# Fitting a nanobody to the helical face of a Nocardia ESAT-6-like protein

The surface this nanobody covers on its target, an ESAT-6-like protein from Nocardia, is helical. One stretch presents histidines and a phenylalanine among charged residues, and the other is largely polar.

Target sequence: MAEGSLQADPAALRQAATDLRGHHFRLHEALSAIRAEHENLAQLWTGPAADHASAVWEELRPRLGQHIDKISEFATSLTTTANTLTEQDDQNADTVTSTTSSLDLP

Starting nanobody: QVQLVESGGGLVRTGGSLRLSCAASGSIFRNYFVKWYRQAPGLQREWIATISDDDVTRYASSVEGRFTGSRENEETVYLYLNNLEPEDTAVYYCEVTDTRTLEAYWGQGTQVTVSS

Folding the sequences together gives this model.
Amino acid sequence: MAEGSLQADPAALRQAATDLRGHHFRLHEALSAIRAEHENLAQLWTGPAADHASAVWEELRPRLGQHIDKISEFATSLTTTANTLTEQDDQNADTVTSTTSSLDLP
Amino acid sequence: QVQLVESGGGLVRTGGSLRLSCAASGSIFRNYFVKWYRQAPGLQREWIATISDDDVTRYASSVEGRFTGSRENEETVYLYLNNLEPEDTAVYYCEVTDTRTLEAYWGQGTQVTVSS
């Protein structure tokens, strides 16, 4: 357990990153389902209203992708932060552990 | 344009295994989702697996535990088919979706035939 630490726990950051990647995945699945329904409708539905719906989808599609991509970027940032904190902890532990294990074993 | 090539299909006996691949050529998307579908004769195309750009995977209940998807690199995704049964006979397709634009691309498919 962290005792008196104000720093983020690397394990908690990695778990949050994993959770965000799961949410990103589910959002992408939902958008793919919507795209598939628009494609089905485009095969069956024609006329000015259908043209308008298609135009709306084509304008929204890249904007939705860009917003969802930011969730993946955030998850990556959390992973990077966790790795940085782990490296700092390992360097501190290596000073103590390296003195014990590498010099005295043989 | 992105071009997709599926490969790895073939004839295999019940209980056998195959590895399918989906290779993208042309402009390589750093962030794409790969979906696998299959279509048996006279049936609608069935979704079977998704591999995200972060290697998160999800499977249809009909194949979960037997099929495994993995990303080899930014250009190639594999789908491992294990414990194949005659009901798995189908043409297998991959679809890739650019996560930023949501534009999707499909391949031409690879035939998997499972004999008893």

Numbering is sequential along each chain, without an antibody scheme. All structures and binding outcomes here are computed, and none is measured.

## Trial 1: Thr50Glu and Glu95Asp

The binder's Thr50, in CDR2, rests on target Phe25, while its Glu95, in CDR3, forms a salt bridge with target Arg35. Carrying both replacements, the binder is predicted to attach less firmly, so they are dropped.

No reliable pose emerges. A carboxylate may suit Phe25 poorly, or the shorter aspartate may fall short of Arg35.

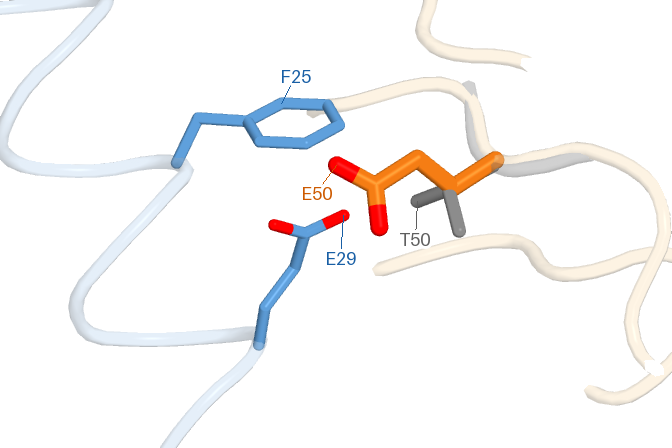
Thr50Glu laid onto the earlier pose near Phe25 and Glu29, with the old side chain gray, the new one orange and target residues blue. Only one of the repeated predictions is pictured each time, with dashes for its possible hydrogen bonds; the discussion ignores those that don't recur across predictions.

## Trial 2: Thr97Glu

Thr97 in the binder's CDR3 lies against target His28. In the presence of Thr97Glu, predicted binding appears enhanced, and this becomes the best design so far.

The glutamate hydrogen-bonds to target His28 and Ser32 and forms a salt bridge with Arg35. Its reach and charge probably engage partners that threonine leaves unused.

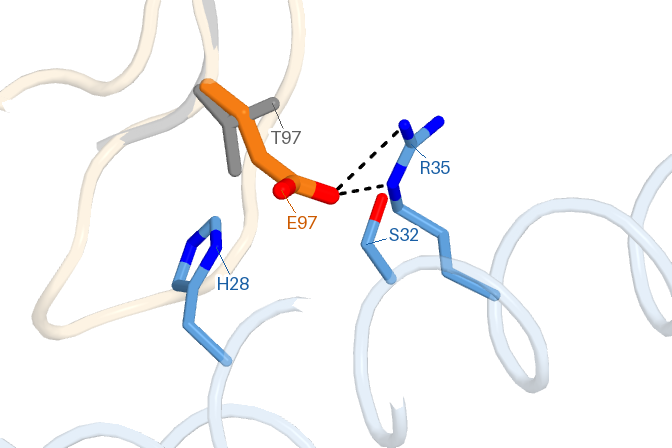
Thr97Glu with target His28, Ser32 and Arg35.

## Trial 3: Leu102Gly

The binder's CDR3 Leu102 nestles against target Leu31, Trp57 and Arg61. When it is altered by Leu102Gly, the modelled grip is greatly loosened. Leucine stays.

The model cannot place this variant with confidence. Glycine presumably removes a hydrophobic anchor and makes the loop more flexible.

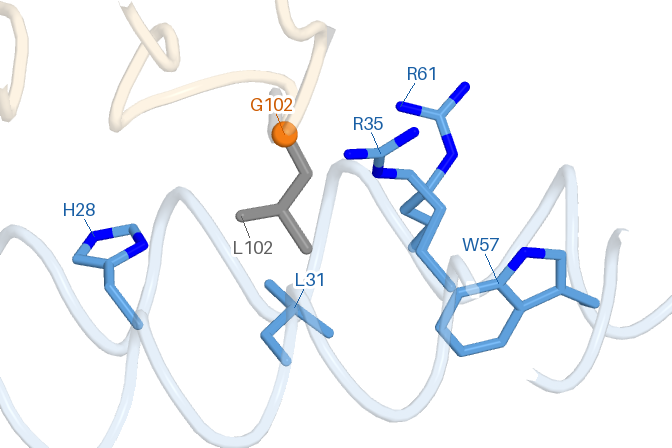
Leu102Gly with target Leu31, Trp57 and Arg61.

## Trial 4: Arg100Lys and Leu102Ile

Binder Arg100 contacts target Asp69 and makes a backbone hydrogen bond with Gln66, while binder Leu102 sits on Leu31, Trp57 and Arg61. Should the binder carry both replacements, its predicted affinity will rise. Both are carried forward.

Lys100 preserves the arginine's contacts. Ile102 leaves target Trp57 but adds Gly65 and Arg35, with a backbone hydrogen bond to the latter. Binder Lys35 also gains a salt bridge with target Glu29. The loop may seat better, though neither replacement can be credited alone.

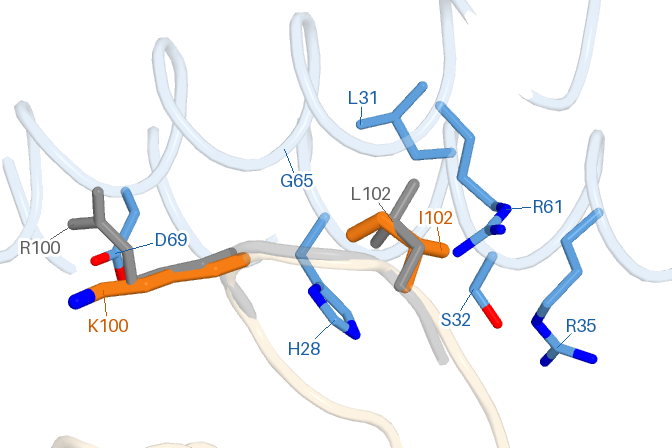
Arg100Lys and Leu102Ile with target Leu31, Arg35, Arg61, Gly65 and Asp69.

## Trial 5: Val56Leu and Ile102Phe

The binder's CDR2 Val56 touches target Arg21 and Phe25, and its Ile102 touches Leu31, Arg35, Arg61 and Gly65. These replacements may render the binder less potent, by prediction, than the best design so far. Neither is kept.

Leu56 has the same partners as valine. Phe102 reaches target His28 and Ser32 but loses Arg35, and binder Lys35 loses its salt bridge. The ring may disturb the fit, although this pair cannot isolate the cause.

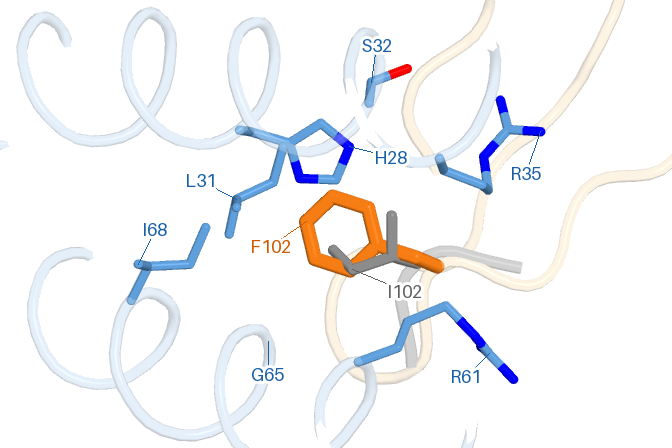
Ile102Phe with target His28, Leu31, Ser32, Arg35 and Arg61.

## Trial 6: Thr101Ile

Thr101 in the binder's CDR3 makes a backbone hydrogen bond to target Arg61. When you put in Thr101Ile, computed affinity falls, so threonine stays.

That bond survives, but the neighbouring backbone bonds, from binder Lys100 to target Gln66 and binder Ile102 to target Arg35, disappear. The bulkier side chain may shift the loop.

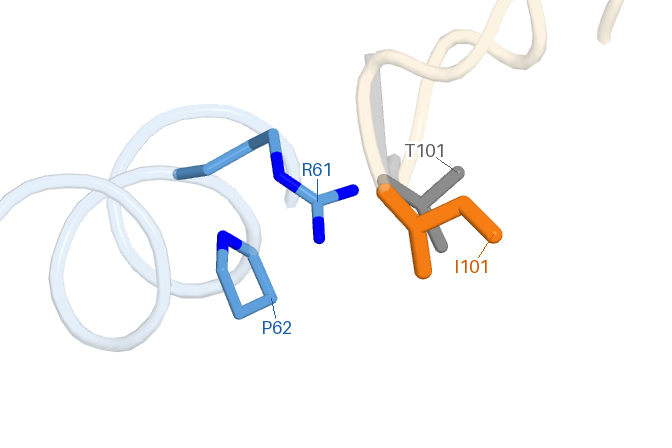
Thr101Ile with target Arg61 and Pro62.

## Trial 7: Glu95Trp

Binder Glu95 pairs with target Arg35. Carrying Glu95Trp, the binder is expected to attach less firmly, and the replacement is discarded.

Tryptophan only grazes target Ser32 and Arg35, and binder Lys35 loses its hydrogen bond to Ser32. The ring apparently offers too little to repay the lost salt bridge.

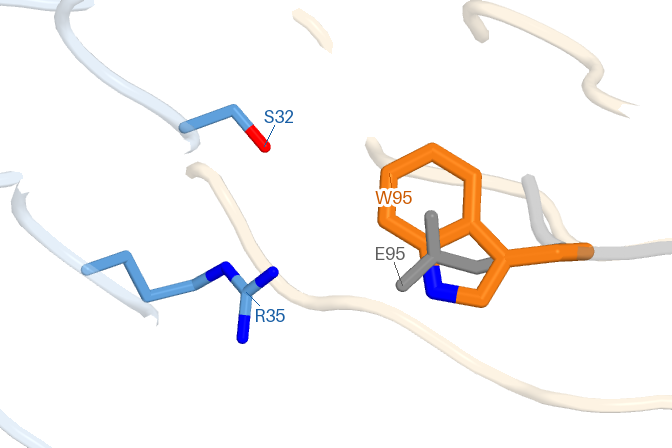
Glu95Trp with target Ser32 and Arg35.

## Trial 8: Phe33Thr

Phe33 in the binder's CDR1 lies against target His24, Phe25 and His28. With Phe33Thr present, predicted binding appears sharply diminished. Phenylalanine stays.

No dependable pose results. Threonine is probably too small and polar to cover this cluster of rings.

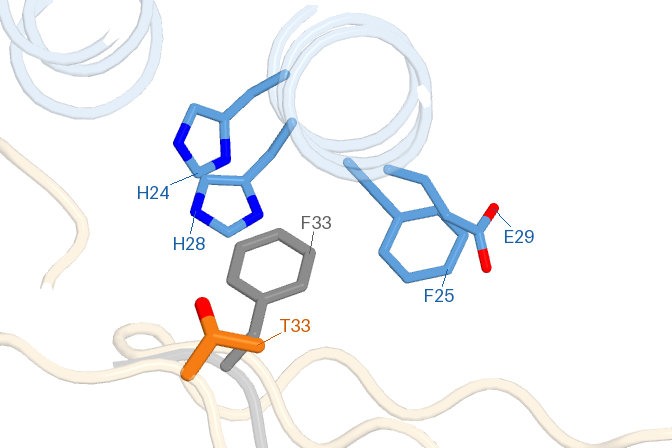
Phe33Thr with target His24, Phe25 and His28.

## Trial 9: Ile102Phe

Binder Ile102 contacts target Leu31, Arg35, Arg61 and Gly65. The binder is now altered by Ile102Phe alone, and its predicted grip is greatly loosened. Isoleucine stays.

Again the ring trades target Arg35 for His28 and Ser32, and binder Lys35 loses its salt bridge, suggesting a poor shape match. The loss is larger than in trial 5, so Leu56 may have softened it, though its contacts do not show how.

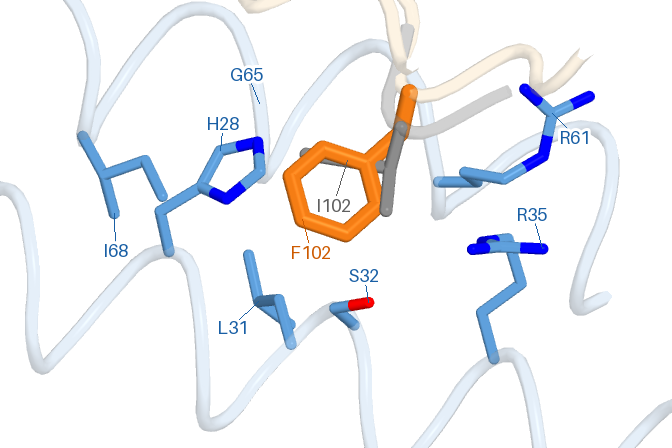
Ile102Phe with target His28, Leu31, Ser32, Arg35 and Arg61.

## Trial 10: Phe33Trp

Binder Phe33 covers target His24, Phe25 and His28. Should the binder carry Phe33Trp, its modelled affinity will fall, so this is not adopted.

Tryptophan exchanges target His24 for Glu29. Binder Lys35 loses its salt bridge to Glu29, and binder Thr99 its hydrogen bond to target Asp69. An aromatic seems better tolerated than threonine, but this one may be oversized.

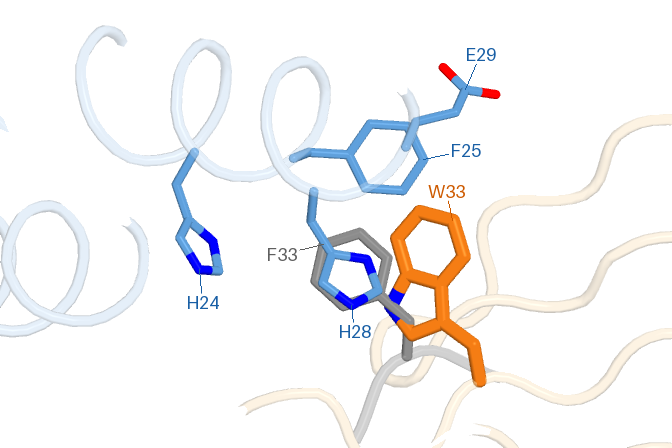
Phe33Trp with target His24, Phe25, His28 and Glu29.

## Trial 11: Asp53Asn

Asp53 in the binder's CDR2 sits near target Asp69, which is also negative. Asp53Asn is predicted to render the binder more potent, and it joins the best design so far.

Asn53 hydrogen-bonds to target Ser72. The neutral amide likely relieves repulsion while keeping nearly the same shape.

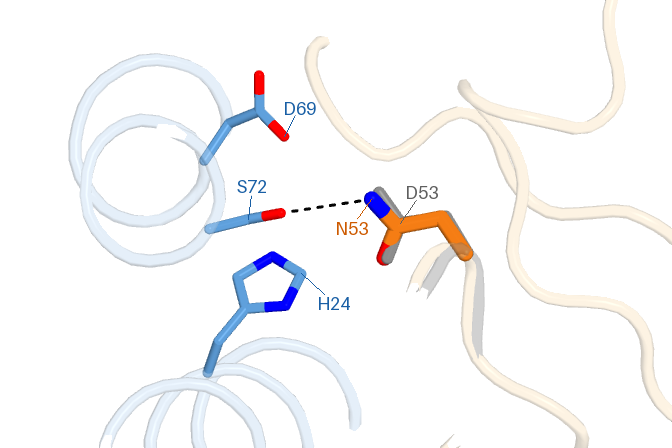
Asp53Asn with target Asp69 and Ser72.

## Trial 12: Arg30Asp and Ser52Lys

The binder's CDR1 Arg30 has no consistent target contact, and its CDR2 Ser52 rests on target Phe25. When you put in both replacements, predicted affinity falls steeply. Both are dropped.

Asp30 remains without a steady partner. Lys52 leaves Phe25 and merely brushes target Ser72, which loses its hydrogen bonds from binder Asn53 and Asp54. Crowding by lysine is plausible, but Asp30 may contribute.

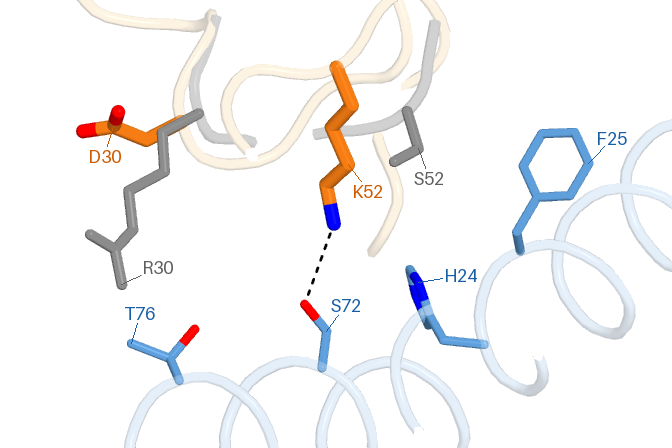
Arg30Asp and Ser52Lys, with target His24, Phe25 and Ser72.

## Trial 13: Asp54Glu and Val56Tyr

Binder Asp54 packs and pairs with target Arg21 and hydrogen-bonds to Ser72, while binder Val56 touches Arg21 and Phe25. Carrying both replacements, the binder is predicted to attach far less firmly. Neither is retained.

Glu54 keeps the polar bonds but loses the packing, and Tyr56 keeps valine's partners. Binder Asn53 loses its hydrogen bond, and binder Lys35 loses its salt bridge and approaches the like-charged target Arg35. The added bulk of either residue may displace the binder.

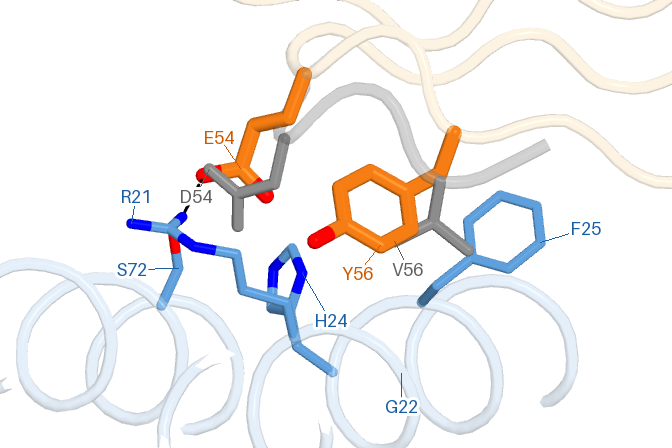
Asp54Glu and Val56Tyr with target Arg21, Phe25 and Ser72.

## Trial 14: Glu97Leu

Binder Glu97 bonds with target His28, Ser32 and Arg35, although it lies near the negative Glu29. In the presence of Glu97Leu, computed binding appears greatly diminished. Glutamate stays.

Leucine simply rests on target Ser32, and polar bonds from binder Lys35, Asn53 and Lys100 also vanish. Glutamate's bonds seem to outweigh any repulsion from Glu29.

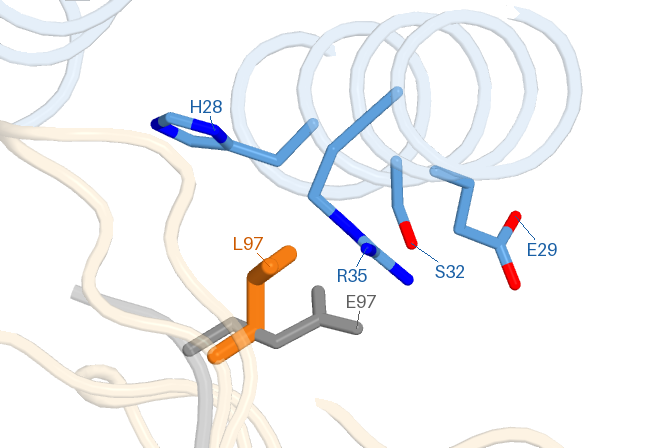
Glu97Leu with target His28, Glu29, Ser32 and Arg35.

## Trial 15: Ile102Tyr

Binder Ile102 sits among target Leu31, Arg35, Arg61 and Gly65. Once the binder is altered by Ile102Tyr, its predicted grip is much looser, so isoleucine remains.

The pose is too uncertain to read. Taken with glycine and phenylalanine, this suggests a site suited to a medium aliphatic side chain.

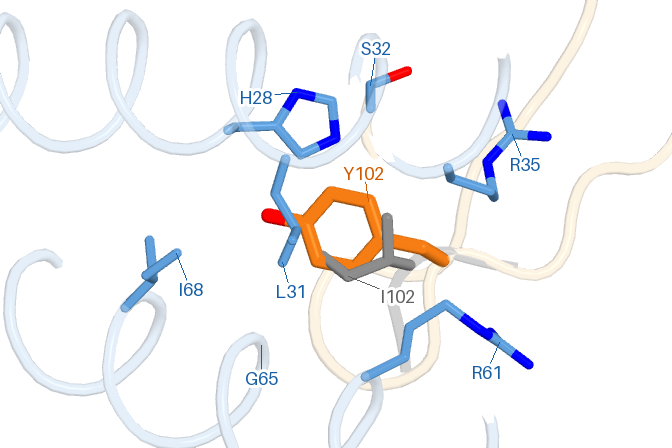
Ile102Tyr with target Leu31, Arg35, Arg61 and Gly65.

## Trial 16: Glu97Lys

Binder Glu97 links target His28, Ser32 and Arg35. Should the binder carry Glu97Lys, its expected affinity will fall sharply. The replacement is discarded.

No trustworthy pose is found. Lysine probably turns attraction to Arg35 into repulsion, and nearby target Glu29 seems unable to compensate.

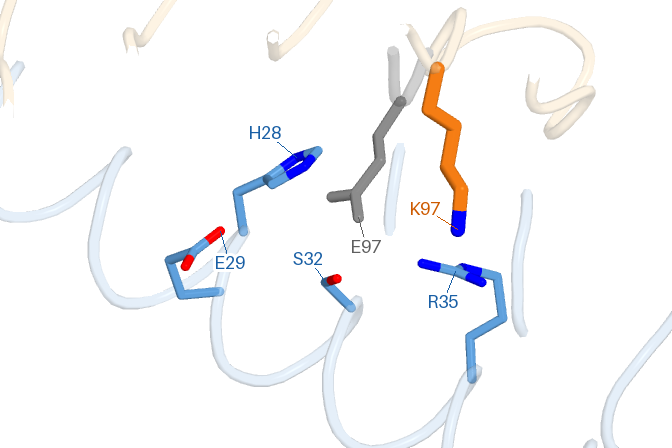
Glu97Lys laid onto the earlier pose, with target His28, Glu29, Ser32 and Arg35.

## Trial 17: Glu97Met

Binder Glu97 offers its carboxylate to target His28, Ser32 and Arg35. Glu97Met is predicted to render the binder far less potent than the best design so far, so glutamate remains.

Methionine touches His28 and Ser32 without bonding to them, and the same outlying bonds disappear as with leucine. Reach without a carboxylate seems insufficient.

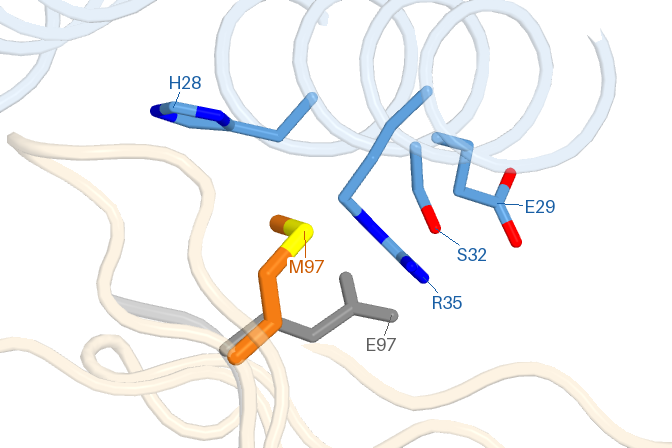
Glu97Met with target His28, Ser32 and Arg35.

## Trial 18: Asp98Gly

Asp98 in the binder's CDR3 only skims target His28. When you put in Asp98Gly, predicted affinity roughly holds, and the best design so far is unchanged.

Glycine is equally peripheral. Binder Lys100 loses its backbone bond, while binder Glu103 meets target Arg61 but nears the like-charged target Glu58. These shifts may offset each other.

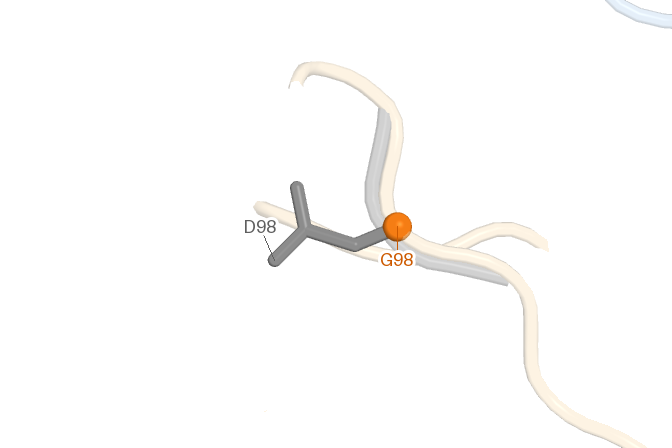
Asp98Gly, with no target residue close enough to draw.

## What this target wants from a binder

The best design overall comes from trial 11 and carries Asp53Asn, Thr97Glu, Arg100Lys and Leu102Ile. It is predicted to bind far better than the start, with a confidently modelled interface.

Final sequence: QVQLVESGGGLVRTGGSLRLSCAASGSIFRNYFVKWYRQAPGLQREWIATISNDDVTRYASSVEGRFTGSRENEETVYLYLNNLEPEDTAVYYCEVEDTKTIEAYWGQGTQVTVSS

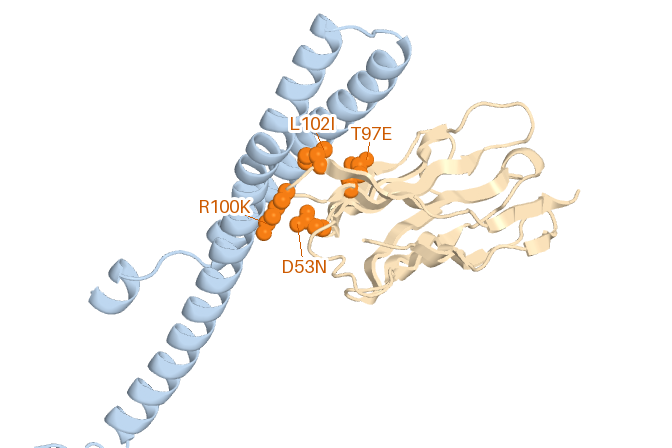
The whole final complex, with the target pale blue, the binder pale orange and the side chains that differ from the start as orange spheres.

The predictions favor glutamates at binder positions 95 and 97 facing target Arg35, with Glu97 also bonding to His28 and Ser32. They favor phenylalanine at binder position 33 against target His24, Phe25 and His28, and a medium aliphatic residue at 102 against target Leu31 and Arg61. Binder position 53 does better with a neutral amide near target Asp69 and Ser72, and threonine at 101 appears to preserve the loop's backbone bonds.

They disfavor hydrophobic or positive side chains at binder position 97, glycine or aromatics at 102, threonine or tryptophan at 33, and tryptophan at 95. Bulkier CDR2 residues near target Phe25 also look risky, although those are tested only alongside other replacements.